Designing a minibinder against a sheet of peptide deformylase

A tyrosine on an exposed strand of peptide deformylase offers a binder both a backbone to pair with and an aromatic ring to lean against. The enzyme, here from an unclassified Agarivorans, removes the formyl group from newly made bacterial proteins. Every structure and binding outcome below is computed, and none has been measured.

Target sequence: MRPANISIQPLTLATYPDPVLKQVAGLVRFPLNEQELAWIERLRFTMLDAQGVGIAAPQAGKSWQLMIVASKANQRYPDAPNLPAFEICNPKIVAYSEQQELGWEGCLSVPGKRAKIARASEIMLRYQNVQGEYLEARYSGFVARIIQHEYDHLQGICIVERVPDAACLISEQDYQQQFMPQ

Starting binder sequence: MIVIDFDKFLKLSPEEQKEAFKPFLEHFRKFLSGDSSDDDDFPEVFRFKKPEDMTDEEFEELLDRMFEALLQ

Folding the sequences together gives this model.
């Protein structure tokens, strides 16, 4: 855990079924101003403070086509590969691999729960960076899983809608007892 | 990073456009076949440089049409 700077406070997280999580988010318009950039930095801090590997702007109450992705091993995801945080604006998954993988996902907006979710093993993602430049790249594995999870939030979808029924959501305690060593 | 400058790209002949887009097409073909996962710890990024006189919406539509043409 890292202590917060006294001038930086985490944003308040929305929880399912808050309306901001259930709507299609609005486009990011460029250039970003100073207040918008500062808000994005608060979003990053909010993710890191909560030991998240990704966060979508709607989860912090802003209906914006923006996510931050970071992968770092932590208590919630001890096997996560290391990837420096980066911002993804106005994303579009332009192709999904046919191959899917089941994997465990937690969600900051569905606290205390985890679910095993099928995701494409690889995606082709088009997006803009915070400078508004158009980028396209292939992502795979755990990073592809994070991106697809956060992309859902931008489309108004939570993992609650990705399971066949609510019993597929197990408690964090049960998950840790069954799947995480000591 | 590979940059495709669309202001210049759109002025090319069809044969020149095919050659300029070939690295992206080869990358995309590897994606569809599932061949490339082991080589890409850090994915190669393509940057599509938008013409200054085109709106973001117009450019998105152009990219969508080009990508749909590639998908068969």
């Amino acid at each position: 855990m890292r202590p917060a700077n006294i001038s930086i406070q985490p944003l308040t997280l929305a929880t399912y079924p808050d309306p901001v999580l259930k709507q299609v988010a609005g486009l990011v318009r460029f250039p970003l101003n100073e207040q918008e950039l500062a808000w994005i930095e608060r979003l990053r801090f909010t993710m890191l403070d909560a030991q998240g590997v990704g966060i979508a702007a709607p989860q912090a109450g802003k209906s914006w086509q923006l996510m931050i992705v970071a992968s770092k091993a932590n208590q919630r995801y001890p096997d996560a590969p290391n990837l420096p945080a980066f911002e993804i604006c106005n994303p579009k998954i332009v192709a999904y691999s046919e191959q899917q993988e089941l994997g465990w996902e937690g969600c900051l907006s569905v606290p205390g729960k985890r679910a095993k979710i099928a995701r494409a093993s690889e995606i082709m993602l088009r997006y803009q960076n915070v400078q508004g430049e158009y980028l396209e790249a292939r992502y795979s594995g755990f990073v592809a899983r994070i991106i697809q999870h956060e992309y859902d939030h931008l489309q108004g979808i939570c993992i609650v809608e990705r399971v066949p029924d609510a019993a597929c959501l197990i408690s964090e305690q049960d998950y840790q007892q069954q799947f995480m060593p000591q | 990073m590979i940059v495709i400058d669309f202001d210049k790209f759109l002025k090319l002949s069809p044969e020149e456009q095919k050659e300029a887009f070939k690295p992206f097409l080869e990358h995309f073909r590897k994606f569809l076949s599932g061949d490339s996962s082991d080589d890409d710890d850090f994915p190669e990024v393509f940057r599509f440089k938008k013409p200054e006189d085109m709106t973001d919406e117009e450019f998105e539509e152009l990219l969508d049409r080009m990508f749909e043409a590639l998908l068969q």

The tyrosine is Y134. The binder has 72 residues, so every higher number here belongs to the target. Its second strand pairs with the backbone of Y134 and E136, its second helix lies over M124, and its third helix faces V94, R126 and Y134. Each design is made from the best one so far, the incumbent, and compared with it.

The first design carries F48T, E60N and L63I. F48 pairs with the Y134 backbone and rests on E136, E60 forms a salt bridge with R126 and touches Y134, and L63 lies against R126. The design is predicted to bind far worse, with no reliable placement on the target. Losing a ring and a charge together may be too costly, but the edits cannot be separated.

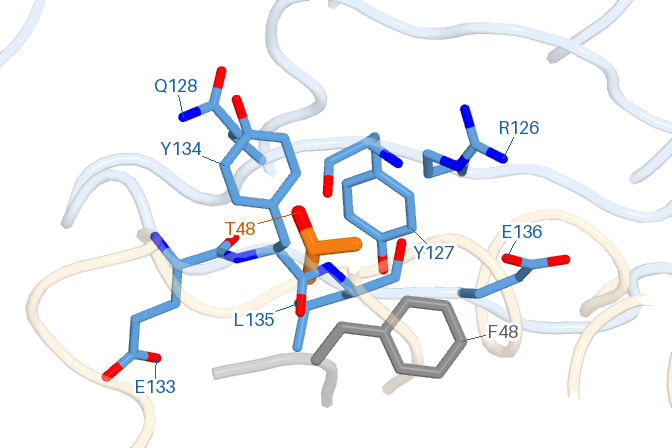
F48T overlaid on the incumbent's pose near Y134 and E136, with the old side chain gray, the new one orange and target residues blue. Here and below, any dashes link polar atoms that lie close in one sampled model; the description keeps to bonds found in a majority of the models.

The next edits are F24Y and D35E. F24, in the second helix, packs against M124 and E136, while the loop residue D35 has no lasting contact. This design is a better predicted binder and becomes the incumbent. Y24 stays against E136 and adds a hydrogen bond to it, whereas E35 finds no regular partner. The new hydroxyl, a donor beside a carboxylate, is the likelier cause, though neither edit is tried alone.

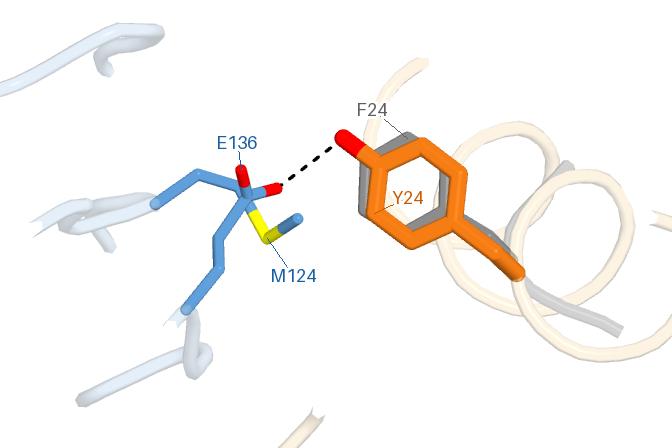
F24Y with target residues M124 and E136.

S37P alters a loop serine that makes no consistent contact. Predicted binding is about the same, and the edit is not kept. P37 settles against R138, and the E35 backbone gains a hydrogen bond to that arginine. Added contacts evidently need not improve a design.

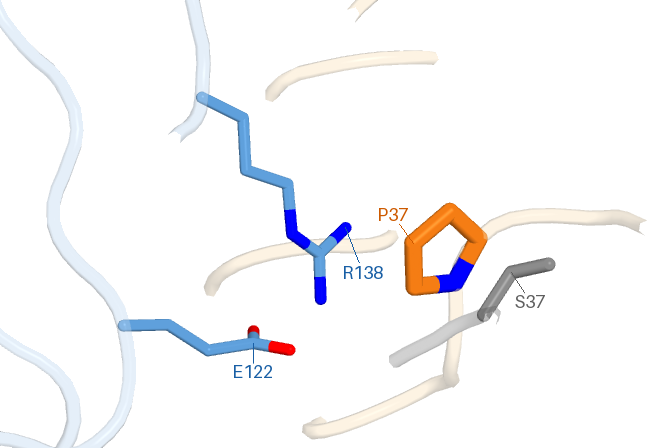
S37P with target residues E122 and R138.

H27V replaces a histidine of the second helix that lies against M124 and R138. The design comes out ahead in the prediction and is the new incumbent. V27 keeps both partners, Y24 now reaches M124, and the E35 backbone bonds to R138. That bond also appeared with S37P, to no benefit, so a likelier explanation is that a compact nonpolar side chain suits the methionine better than a polar ring does.

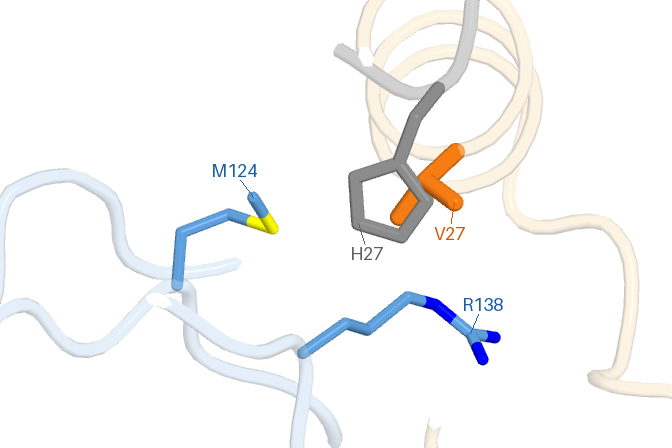
H27V with target residues M124 and R138.

E35M and F59V are tried together. E35 holds R138 through its backbone, and F59, in the third helix, packs against Y134. The result is a far poorer predicted binder with no dependable pose. Methionine can offer the same backbone bond, so suspicion falls on the loss of the F59 ring, without proof.

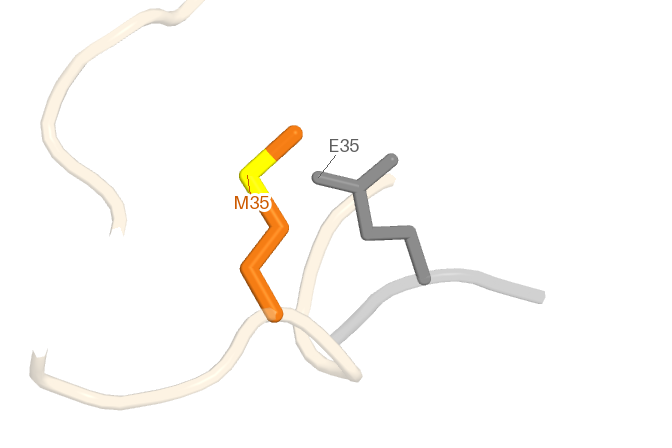
E35M overlaid on the incumbent's pose, with no target residue near enough to draw.

Another design combines F46Y, E60N and L63Y. F46 pairs with the E136 backbone, E60 now touches and hydrogen-bonds to Y134, and L63 lies against R126 with a backbone hydrogen bond to it. This one falls far behind in the prediction, and its position on the target is uncertain. A tyrosine at 63 may crowd the interface, but E60N, shared with the first design, is also a suspect.

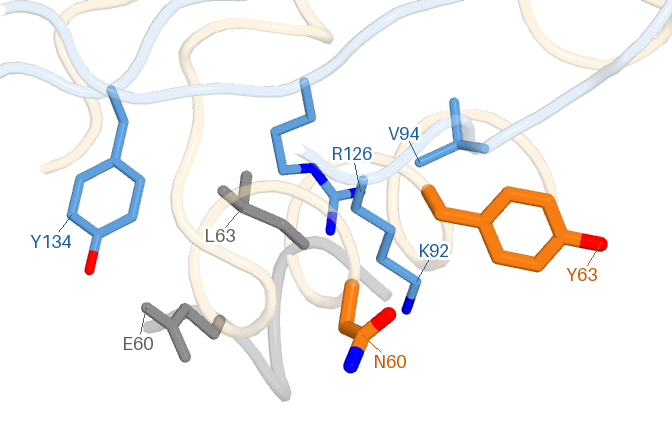
L63Y and E60N overlaid on the incumbent's pose near K92, V94, R126 and Y134.

E44Q, V45I and F59H come next. E44 only grazes E136 and A137 from a loop, V45 in the pairing strand rests on L135, and F59 rests on Y134. The design is predicted to bind worse. All three new residues keep the old partners, while E60 leaves Y134 for a salt bridge with R126. A polar histidine may cover Y134 less well than phenylalanine, though the contacts do not settle the cause.

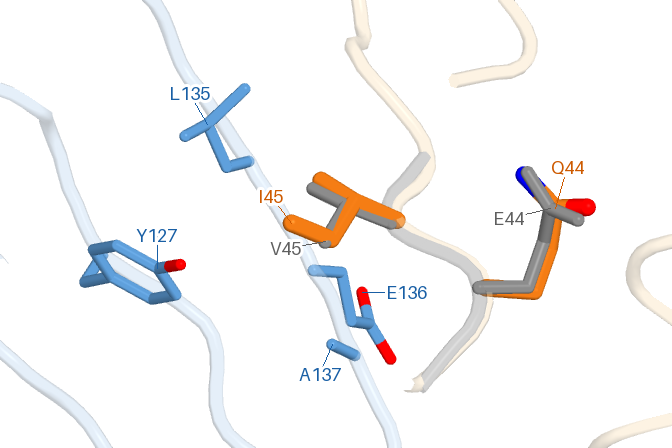
V45I and E44Q with target residues Y127, L135, E136 and A137.

The following design carries S36P, E60L and F67Y. The loop residue S36 by now only brushes R138. In the third helix, E60 packs on and bonds to Y134, and F67 lies on V94 and A95. The prediction puts this design ahead, and it becomes the incumbent with all three edits. P36 remains peripheral, L60 packs against R126 and Y134, and Y67 touches V94, R126 and E136, hydrogen-bonding to the last. Elsewhere F28 meets M124 and D56 bonds to Y134, while Y24 leaves M124 and L63 leaves R126. Leucine plausibly suits the ring of Y134 and the aliphatic stem of R126, and tyrosine gives E136 another donor, but the credit belongs to the set.

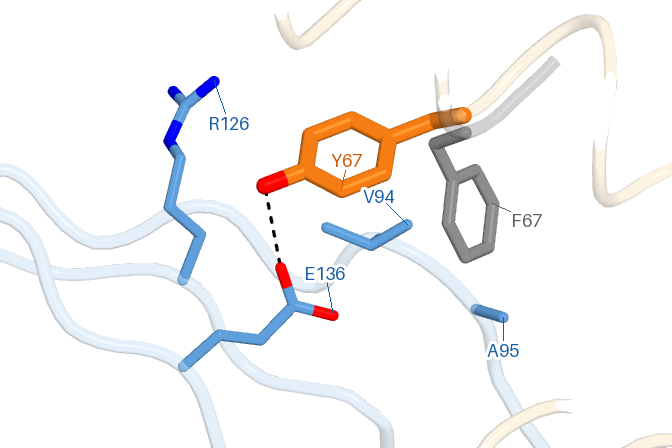
F67Y with target residues V94, A95, R126 and E136.

R47K and D56S change two charged residues. R47, in the pairing strand, lies against E133 and L135 and forms a salt bridge with E133, while D56 in the third helix hydrogen-bonds to Y134. The design is a far poorer predicted binder and takes no well-defined pose. Both replacements are shorter, and either might fall short of its partner.

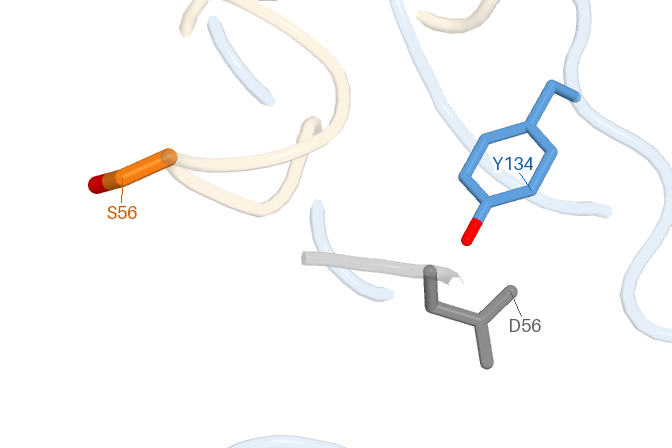
D56S overlaid on the incumbent's pose beside Y134.

F46T, F59Y and L60I involve the backbone pairing with E136 at 46, packing on Y134 at 59, and packing on both R126 and Y134 at 60. This design comes out behind in the prediction. T46 preserves the pairing and Y59 stays on Y134, but I60 touches only R126, and V27 loses R138. Isoleucine branches closer to the backbone than leucine and may be unable to span both partners, although the other edits could contribute.

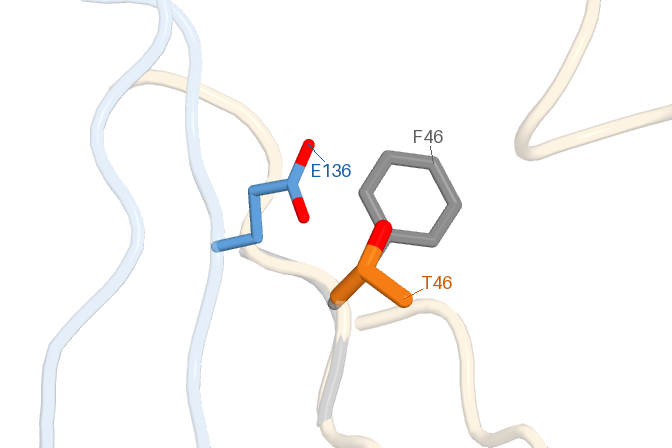
F46T with target residue E136.

R47F, D56F and Y67I put nonpolar side chains in place of the salt bridge to E133, the hydrogen bond to Y134, and the tyrosine that bonds to E136 beside V94 and R126. The design is predicted to bind far worse, and no trustworthy complex emerges. None of the new side chains can hydrogen-bond, which probably leaves polar target groups without partners.

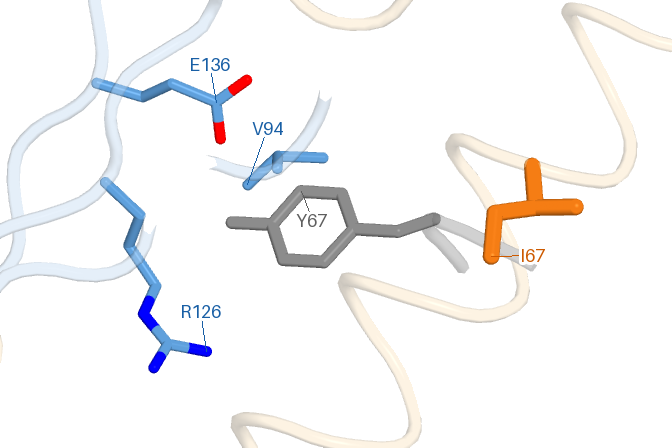
Y67I overlaid on the incumbent's pose near V94, R126 and E136.

V45I and R47K are then paired. Both old residues touch L135, and R47 also bridges to E133. The pair lands far behind in the prediction, with no settled pose. Both edits look conservative, and this design alone cannot tell their effects apart.

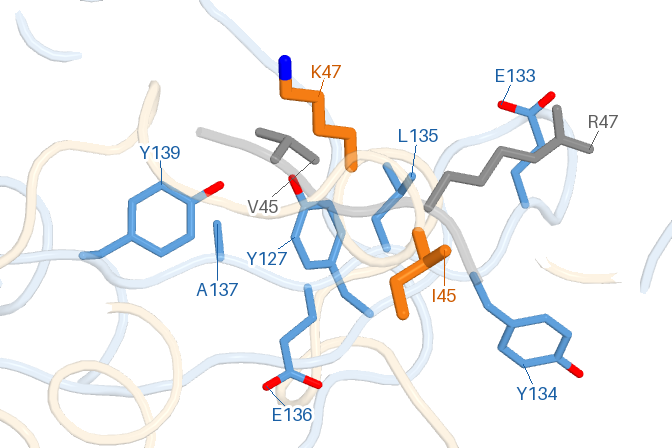
R47K and V45I overlaid on the incumbent's pose near E133, Y134 and L135.

V45I by itself enlarges the valine that rests on L135. The design is predicted to bind about as well as the incumbent, which stays. I45 packs on the same leucine, so the extra carbon seems to be tolerated without adding anything.

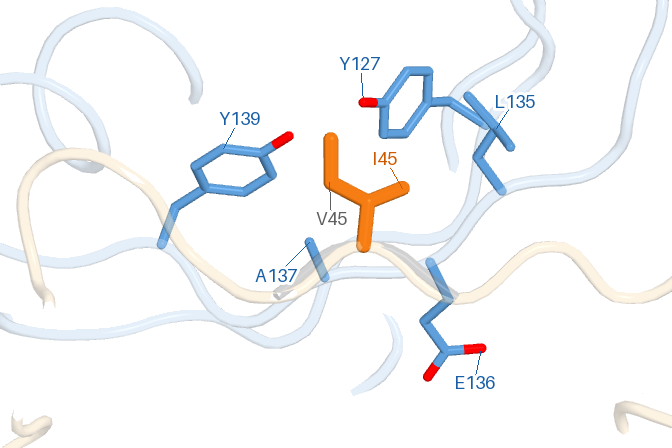
V45I with target residue L135 and its neighbors Y127, E136, A137 and Y139.

R47K by itself changes the arginine that lies along L135 and bridges to E133. It yields a far poorer predicted binder that cannot be placed with confidence. This edit is therefore sufficient to account for the two earlier losses that included it. Lysine keeps the positive charge, so what probably matters is the reach of arginine and its flat guanidinium group, which can engage both oxygens of a carboxylate.

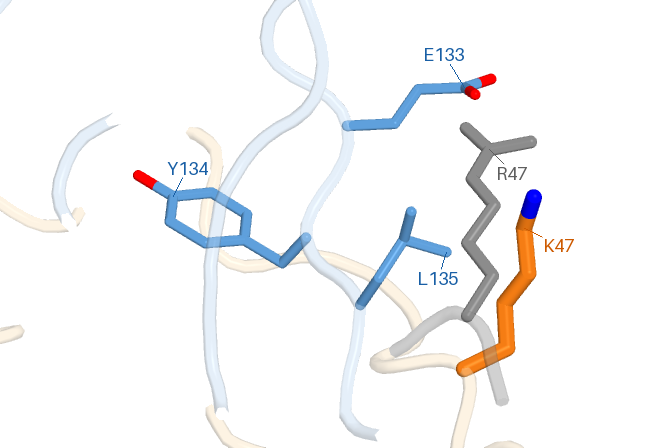
R47K overlaid on the incumbent's pose near E133, Y134 and L135.

Y24H, V27F and F59W come together. Y24 bonds to and packs on E136, V27 sits against M124 and R138, and F59 rests on Y134. The design is predicted to bind far worse. Each new residue keeps those contacts, and F28 gains A95 and L63 regains R126, while F42 loses L83 and L60 loses R126. Larger rings at 27 and 59 may shift the helices, but the contacts explain little of so large a drop.

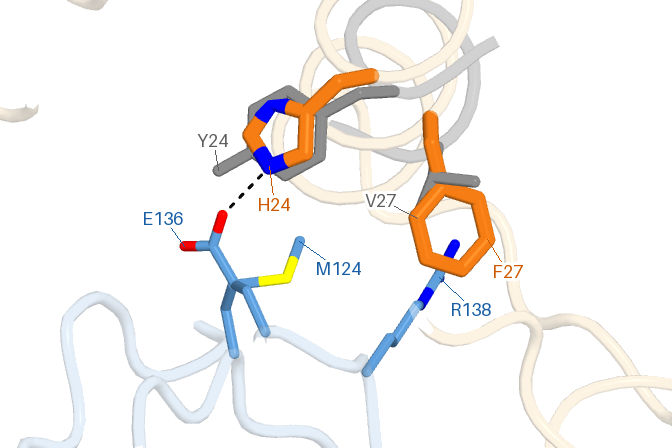
V27F and Y24H with target residues M124, E136 and R138.

In another combination, F28L, K50D and F59Y, the old residues are F28 on V94 and M124, K50 just skimming Y134, and F59 packed against Y134. The prediction places it far behind. L28 has no lasting contact, though D50 and Y59 both lie on Y134. L60 and Y67 lose R126, which L63 picks up, and Y67 loses its bond to E136. Leucine may be too small to reach the nonpolar patch, but the three edits remain entangled.

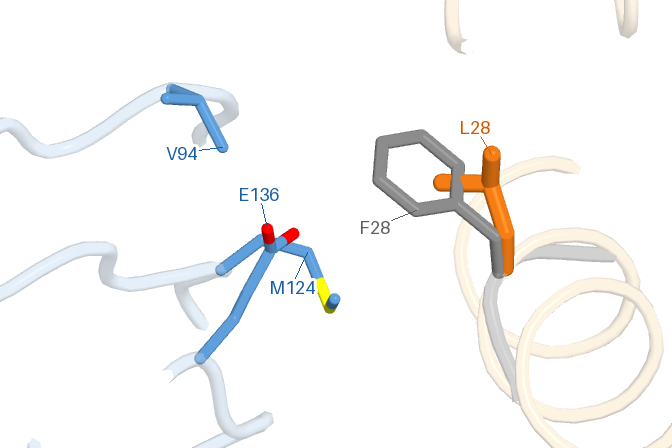
F28L with target residues V94, M124 and E136.

K30P, D41G and R47K alter a helix lysine that hardly meets R138, a loop aspartate at the fringe of P81, N82 and L83, and the arginine bridging to E133. This is a far poorer predicted binder, without a reliable pose. Proline may disrupt the helix, but R47K is already enough to explain the result.

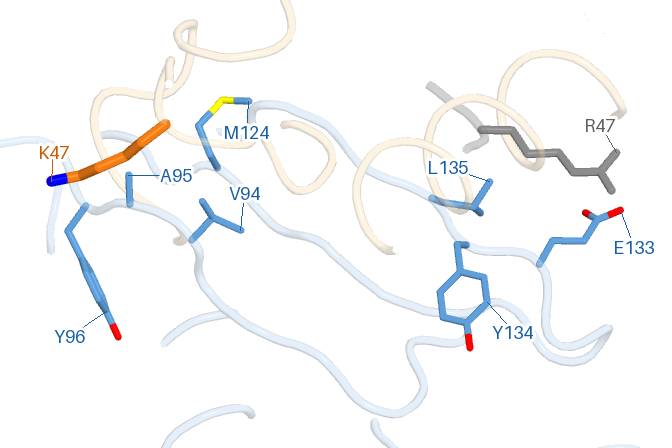
R47K overlaid on the incumbent's pose, with target residues including E133, Y134 and L135.

The best design overall carries F24Y, H27V, D35E, S36P, E60L and F67Y. It is predicted to bind far better than the start, with a confidently modelled interface.

Final binder sequence: MIVIDFDKFLKLSPEEQKEAFKPYLEVFRKFLSGEPSDDDDFPEVFRFKKPEDMTDEEFLELLDRMYEALLQ

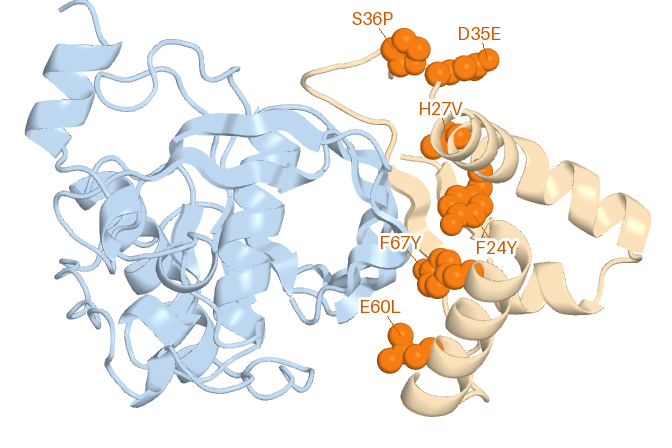
The final complex, with the target pale blue, the binder pale orange and side chains that differ from the start as orange spheres.

Against this target, the predictions favor a strand that pairs with Y134 and E136 through binder positions 48 and 46, with arginine at 47 reaching E133. That arginine is the clearest requirement, since even lysine is a costly substitute. Beside it, valine or isoleucine at 45 serves for L135.

Over the sheet, the predictions favor a compact valine at 27 against M124 and R138. The best design also lays F28 and F31 over the region around M124, offers E136 tyrosine hydroxyls from 24 and 67, and pairs D64 with R126. It surrounds Y134 with a hydrogen bond from D56 and packing from F59 and L60. These choices rest on modelled contacts or grouped edits and are less certain.

The predictions argue against replacing R47 or stripping out the polar partners of E133, Y134 and E136 together. They also suggest leaving F59 alone, since every design that changes it comes out behind, though always with other edits present. An extra loop contact with R138 is not in itself predicted to help.